# Reading a nanobody interface on the ribonuclease VapC

The target is a VapC ribonuclease from an unclassified Micrarchaeota archaeon, and the sequence here may be just one domain of it. The site is a mostly helical surface, and the binder is a 114-residue nanobody (VHH). Every structure and binding outcome below is a computational prediction, and none comes from an assay.

Target sequence: MDYVDANIIIYAFLDEGAKSEACKRLLTDADLVTSSLSLDEVAYKLFKKVSPAFASTALKILLSSPRLAIVPFQHEHFSVFTELVESGIYPRDAVHAATALKSNCKFIYSEDGDFDRLSIPRKTPW

Starting nanobody: QVQLQESGGGLVQAGGSLRLSCAASGSSISNAFAGWYRQAPGKQREFVAISYTKMAYYAGSVKGRFTISRDNAKNTVYLQMNSLEPEDTAVYYCNVQTLRGEYWGQGTQVTVSA

Numbering runs sequentially along each chain, with no antibody scheme applied. The target offers a hydrophobic patch around F13, L14, F54, A58 and I61, with polar residues such as K24, T28, T57, K60 and S64 alongside. Each mutant makes one substitution in the incumbent, meaning the best design so far, and is judged against it.

## The CDR2 contact surface

Once Y52A is made, the binder is predicted to grip the target more loosely than the incumbent does. The tyrosine hydrogen-bonds to the backbone of target A12 and packs against F13, K24 and I61, while alanine reaches only I61. Binder L99 also loses target E16. Either the missing ring or the missing hydrogen bond could be responsible, since this mutant removes both. Tyrosine stays.

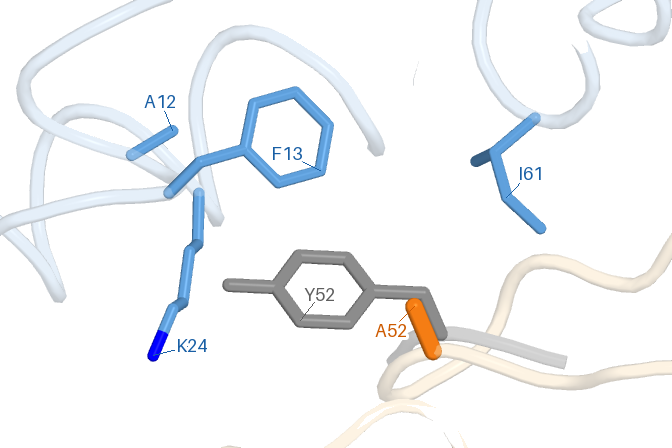
Y52A beside target A12, F13, K24 and I61, with the old side chain gray, the new one orange and target residues blue. Throughout, dashed lines are the polar contacts of just the one model drawn; the text counts only contacts that most of the models share.

Honestly, the A56V mutant looks like a wash in the prediction. The alanine only grazes target I61 and S64. With valine, the backbone at this position hydrogen-bonds to S64, but the larger side chain finds no new packing, so the incumbent stands.

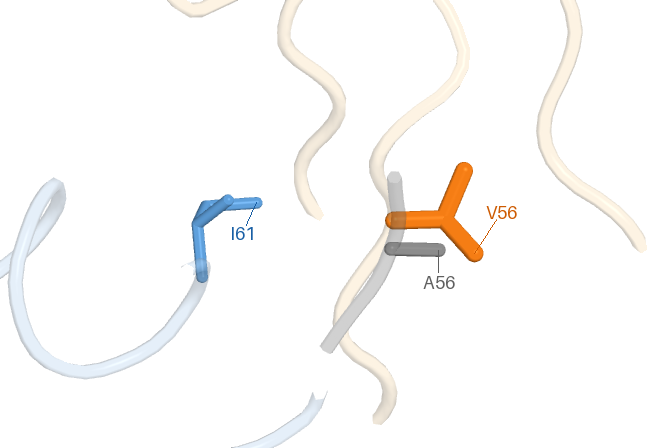
A56V shown with target I61.

I50L is worth a look, because it leaves predicted binding about where it is. Both isomers rest against target T57 and I61, although binder Y57 loses target K60 in the mutant. This spot seems to accept either branching pattern in a hydrophobic side chain of this size. Isoleucine stays.

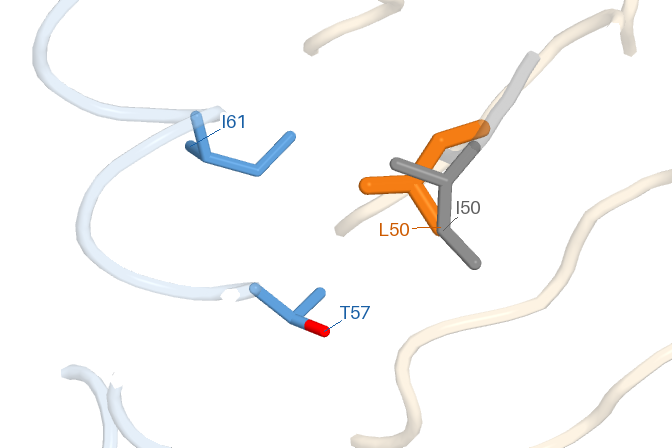
I50L shown with target T57 and I61.

If T53I were made, binding would probably be improved, going by the model. Threonine touches target K24, and isoleucine keeps that contact while extending to T28. Binder N31 also picks up packing on K24, and binder L99 lets go of target E16. Lysine has a long hydrocarbon stem and threonine has a methyl group, so this polar-looking surface plausibly suits a modest nonpolar partner. T53I goes into the incumbent.

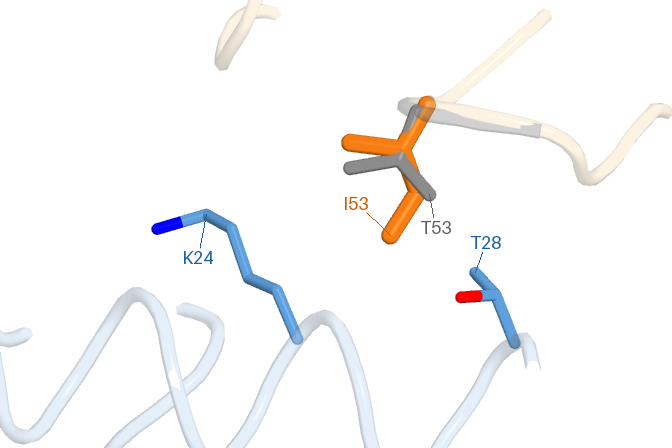
T53I shown with target K24 and T28.

## The CDR3 loop

Scored R100N. Predicted verdict: neutral. Neither arginine nor asparagine makes a lasting contact with the target from this CDR3 position, which probably explains why dropping the positive charge matters so little. Arginine stays.

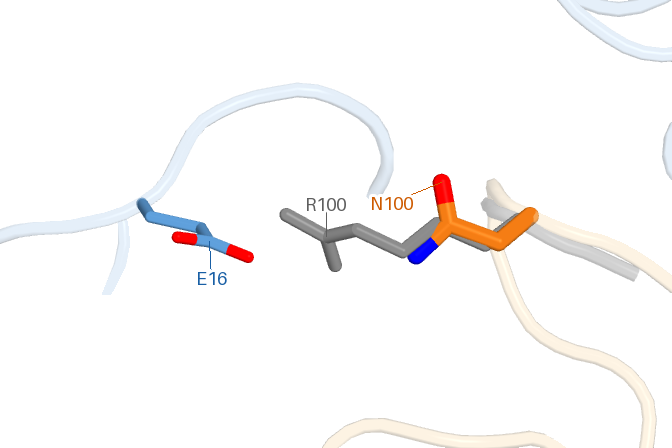
R100N shown with target E16.

Binding after L99P is predicted to be stronger. Proline sits against target L14 and F54 just as leucine does, and the binder's framework residue F47 gains a contact with target K60. The local contacts don't explain the gain. Proline restricts the backbone and may hold CDR3 in a useful shape, but that is an inference. L99P joins T53I in the incumbent.

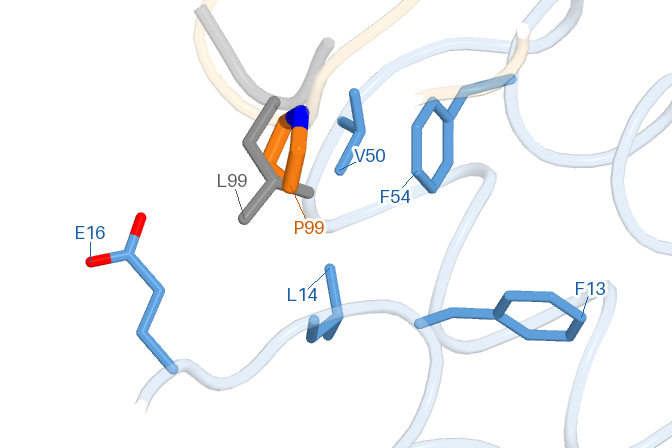
L99P shown with target F13, L14, E16, V50 and F54.

## CDR1 and CDR2 around target F13 and K24

Once Y52I is made, the binder is expected to grip the target far more loosely than the incumbent does. In the current incumbent, the tyrosine bonds to the target A12 backbone and packs on F13 and I61. Isoleucine loses the bond but touches F13, K24 and I61, and binder M55 gains target L27.

That sounds respectable until you look farther out. Binder F47 loses target K60, binder I50 loses target I61, and the backbone bond that binder A56 now makes to target S64 disappears. A short, branched side chain may seat the loop differently from a flat ring. The mutant is dropped.

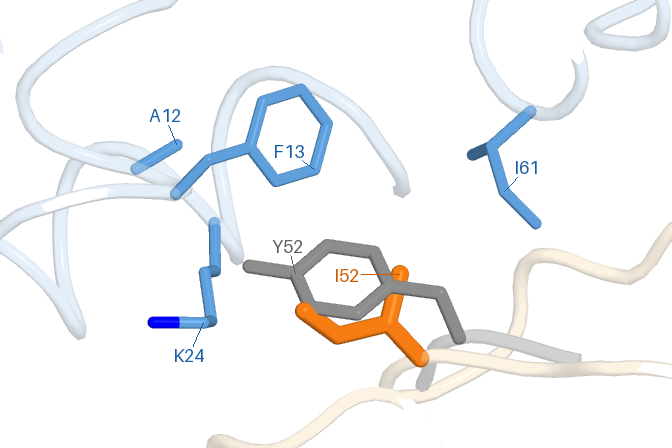
Y52I shown with target A12, F13, K24 and I61.

Honestly, the F33S mutant looks like a big step backward in the prediction. This CDR1 phenylalanine lies against target F13, F54, T57, A58 and I61, in the middle of the hydrophobic patch. With serine, the complex can't be modelled reliably, so there are no new contacts to interpret. A small polar group is presumably a poor replacement for a buried ring, and phenylalanine stays.

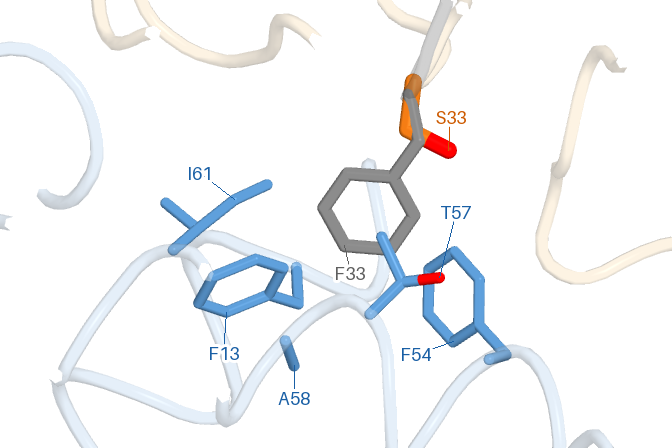
F33S shown with target F13, F54, T57, A58 and I61.

I53W is worth a look, because it sharply impairs predicted binding. Tryptophan keeps the isoleucine's contacts with target K24 and T28 and adds R25, while binder Y52 gains packing on K24. Binder N31 switches its hydrogen bond from target E21 to K24, and binder F47 loses target K60. My reading is that the indole is too bulky here and disturbs the surrounding fit, even though it touches more of the target. Isoleucine stays.

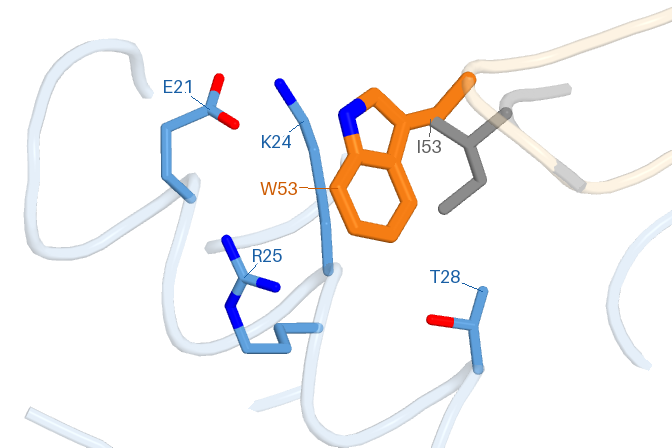
I53W shown with target E21, K24, R25 and T28.

If Y52W were made, modelled binding would probably be improved. Tryptophan gives up the hydrogen bond to the target A12 backbone and packs against A12 instead. It keeps F13 and I61 and also reaches K24 and L27.

So the hydrogen bond is dispensable, at least with a larger ring in place. Together with the alanine and isoleucine results, this suggests that position 52 rewards broad aromatic coverage. Y52W is carried forward with T53I and L99P.

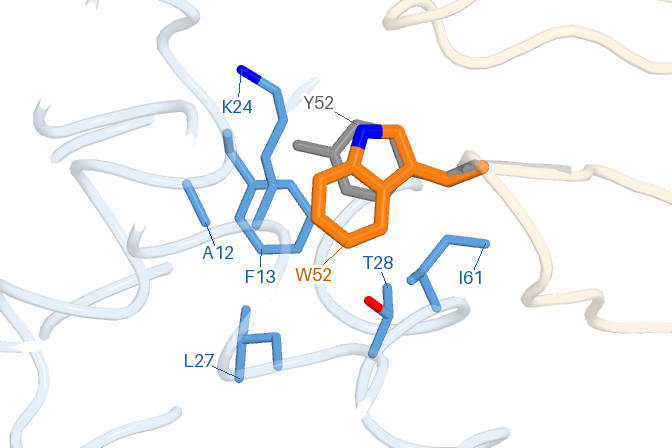
Y52W shown with target A12, F13, K24, L27, T28 and I61.

Scored F33G. Predicted verdict: heavy loss. Glycine has no side chain to cover target F13, F54, T57, A58 and I61, and it keeps no stable contact at all. The incumbent's salt bridge between binder K54 and target D29 goes too. An unfilled hydrophobic patch is the likely cost, perhaps along with a floppier backbone. The incumbent stands.

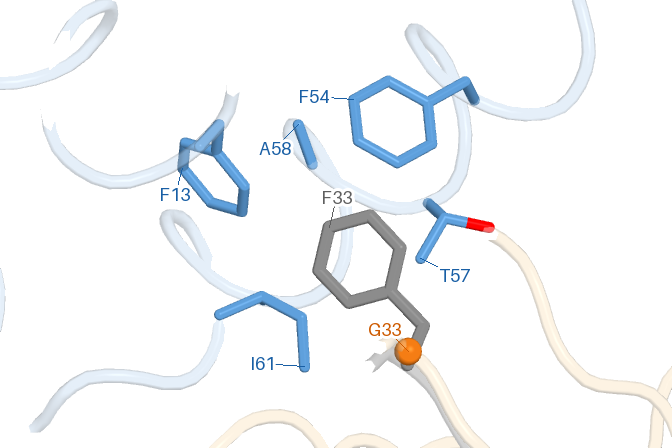
F33G shown with target F13, F54, T57, A58 and I61.

## The target face around T57 and I61

Binding after Y57V is predicted to be about the same. The binder's tyrosine leans on target K60 and S64, whereas valine touches K60 and I61. Binder F33 loses target I61 and binder A56 loses its backbone bond to target S64, at little apparent net cost. This position doesn't seem to need a ring, but valine offers no advantage and isn't kept.

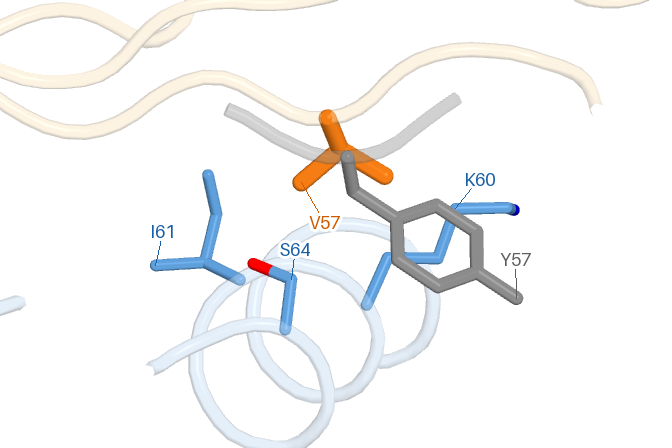
Y57V shown with target K60, I61 and S64.

Once W52E is made, the binder is predicted to grip the target much more loosely than the incumbent does. Glutamate retains only target I61, giving up A12, F13, K24 and L27, and binder F47 loses target K60. You might expect an acid to pair with target K24, but no salt bridge appears. Placing a charge against a largely nonpolar surface probably compounds the lost packing. Tryptophan stays.

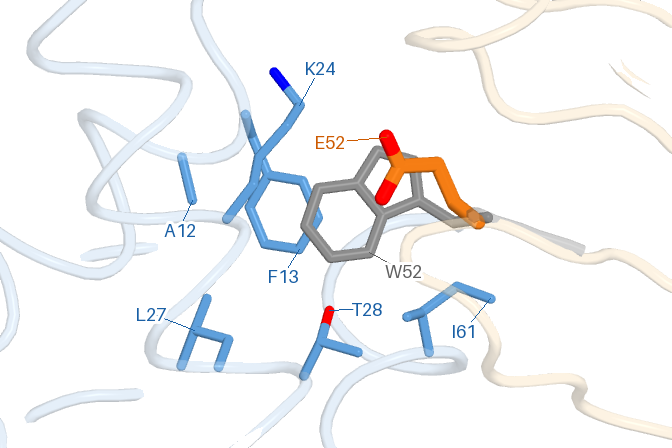
W52E shown with target A12, F13, K24, L27, T28 and I61.

Honestly, the F33A mutant looks like a major step backward in the model. Alanine just brushes target T57 and I61, leaving F13, F54 and A58 without the ring. Binder Q97 gains a contact with target F54, while binder K54 loses its salt bridge to target D29. Since alanine is nonpolar, the result suggests that hydrophobic character without volume isn't enough. The mutant is dropped.

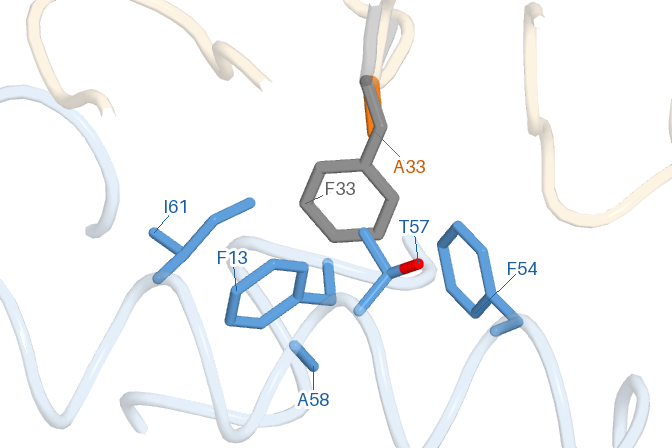
F33A shown with target F13, F54, T57, A58 and I61.

F33Y is worth a look, because it severely impairs predicted binding. Tyrosine keeps all of the phenylalanine's packing partners and adds hydrogen bonds to the backbone of target F54 and A58. Elsewhere, though, binder F47 loses target K60, and binder A56 and Y57 both lose target S64.

The local contacts alone would never predict this result. The pocket may have no room for a hydroxyl, forcing the binder to shift, and bonds to an already hydrogen-bonded helix backbone may not repay the cost of burying it. Phenylalanine stays.

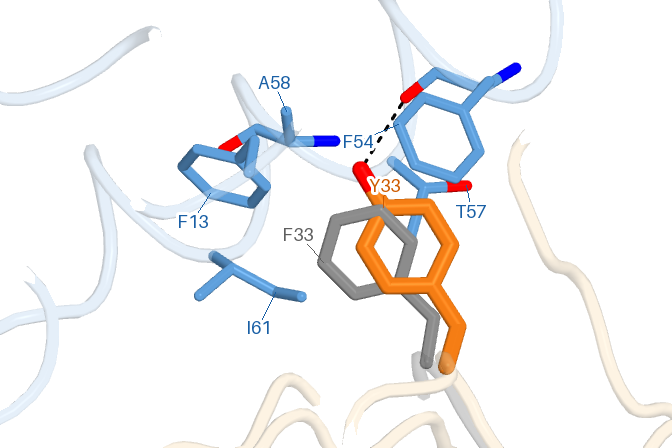
F33Y shown with target F13, F54, T57, A58 and I61.

If Q97T were made, binding would probably be compromised, according to the model. This CDR3 glutamine both hydrogen-bonds to target T57 and packs against it, while threonine touches only target F54. Binder N31 gains a hydrogen bond to target K24, but the binder's F47 and K54 lose target K60 and D29, respectively. Threonine is probably too short to reproduce the glutamine's interaction, and it isn't kept.

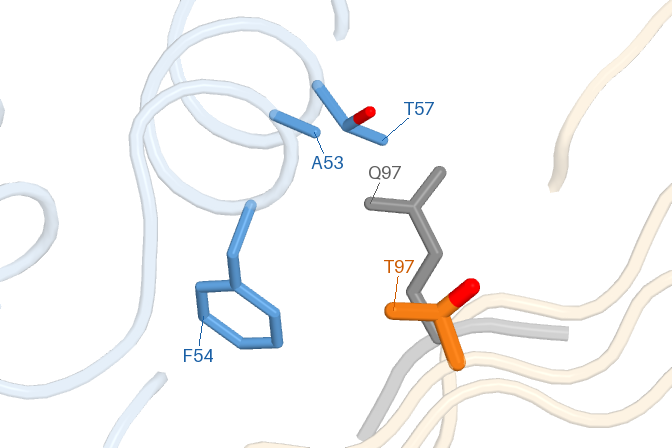
Q97T shown with target A53, F54 and T57.

## CDR1 beside target E21 and K24

Scored N31T. Predicted verdict: neutral. Asparagine hydrogen-bonds to target E21 and packs on K24, and threonine keeps only the packing. The bond may be exposed enough that water replaces it cheaply. The incumbent is unchanged.

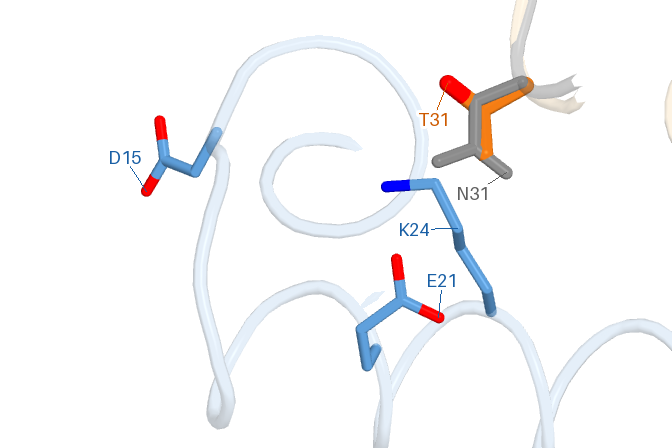
N31T shown with target D15, E21 and K24.

Binding after N31V is predicted to be about the same. Valine likewise holds on to target K24 and gives up E21, while binder W52 gains a contact with target T28. A side chain with no hydrogen-bonding group does about as well as asparagine, which supports the idea that the E21 bond contributes little. Asparagine stays.

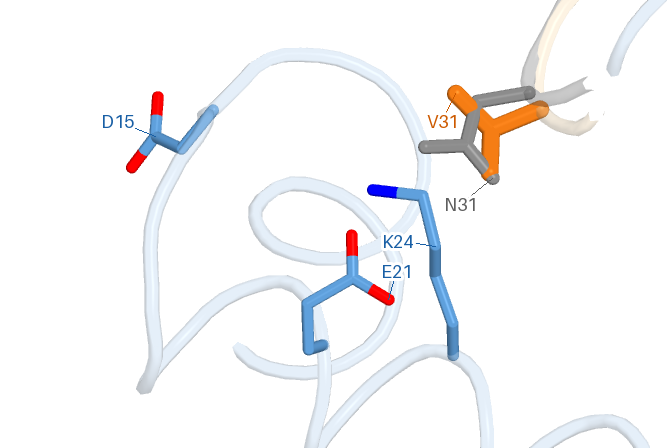
N31V shown with target D15, E21 and K24.

## The assembled interface

The best design overall carries Y52W, T53I and L99P. It is predicted to bind far better than the starting nanobody, and its interface is modelled with confidence.

Final nanobody: QVQLQESGGGLVQAGGSLRLSCAASGSSISNAFAGWYRQAPGKQREFVAISWIKMAYYAGSVKGRFTISRDNAKNTVYLQMNSLEPEDTAVYYCNVQTPRGEYWGQGTQVTVSA

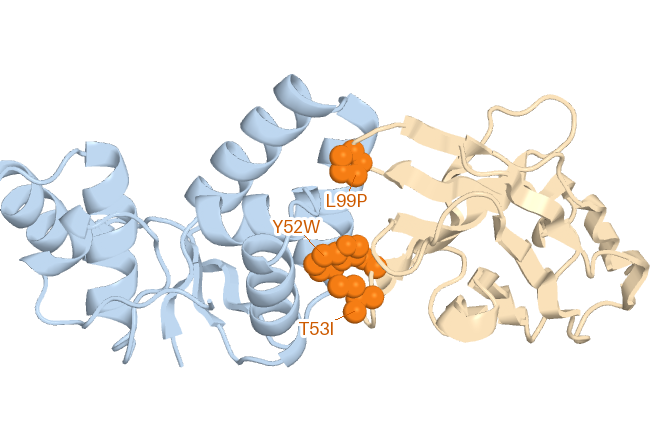
The whole final complex, with the target pale blue, the binder pale orange and the side chains that differ from the start as orange spheres.

So what does this target want? The predictions favor an interface built on aromatic rings at binder positions 33 and 52. Position 33 needs phenylalanine against target F13, F54, T57, A58 and I61, as both the small replacements and tyrosine fare far worse. Position 52 does best with tryptophan spanning target A12, F13, K24, L27 and I61.

Around those rings, the predictions favor a medium-sized hydrophobe, isoleucine, at binder 53 against target K24 and T28. They also favor proline at binder 99 beside target L14 and F54, and glutamine at binder 97 to reach target T57. Binder positions 31, 50, 56, 57 and 100 tolerate the substitutions tried without benefiting from them.

The predictions argue against shrinking either ring, adding a hydroxyl at 33, placing an acid at 52, crowding 53 with tryptophan or shortening 97 to threonine. Here, a well-fitted side chain appears to count for more than an extra hydrogen bond or a longer list of contacts.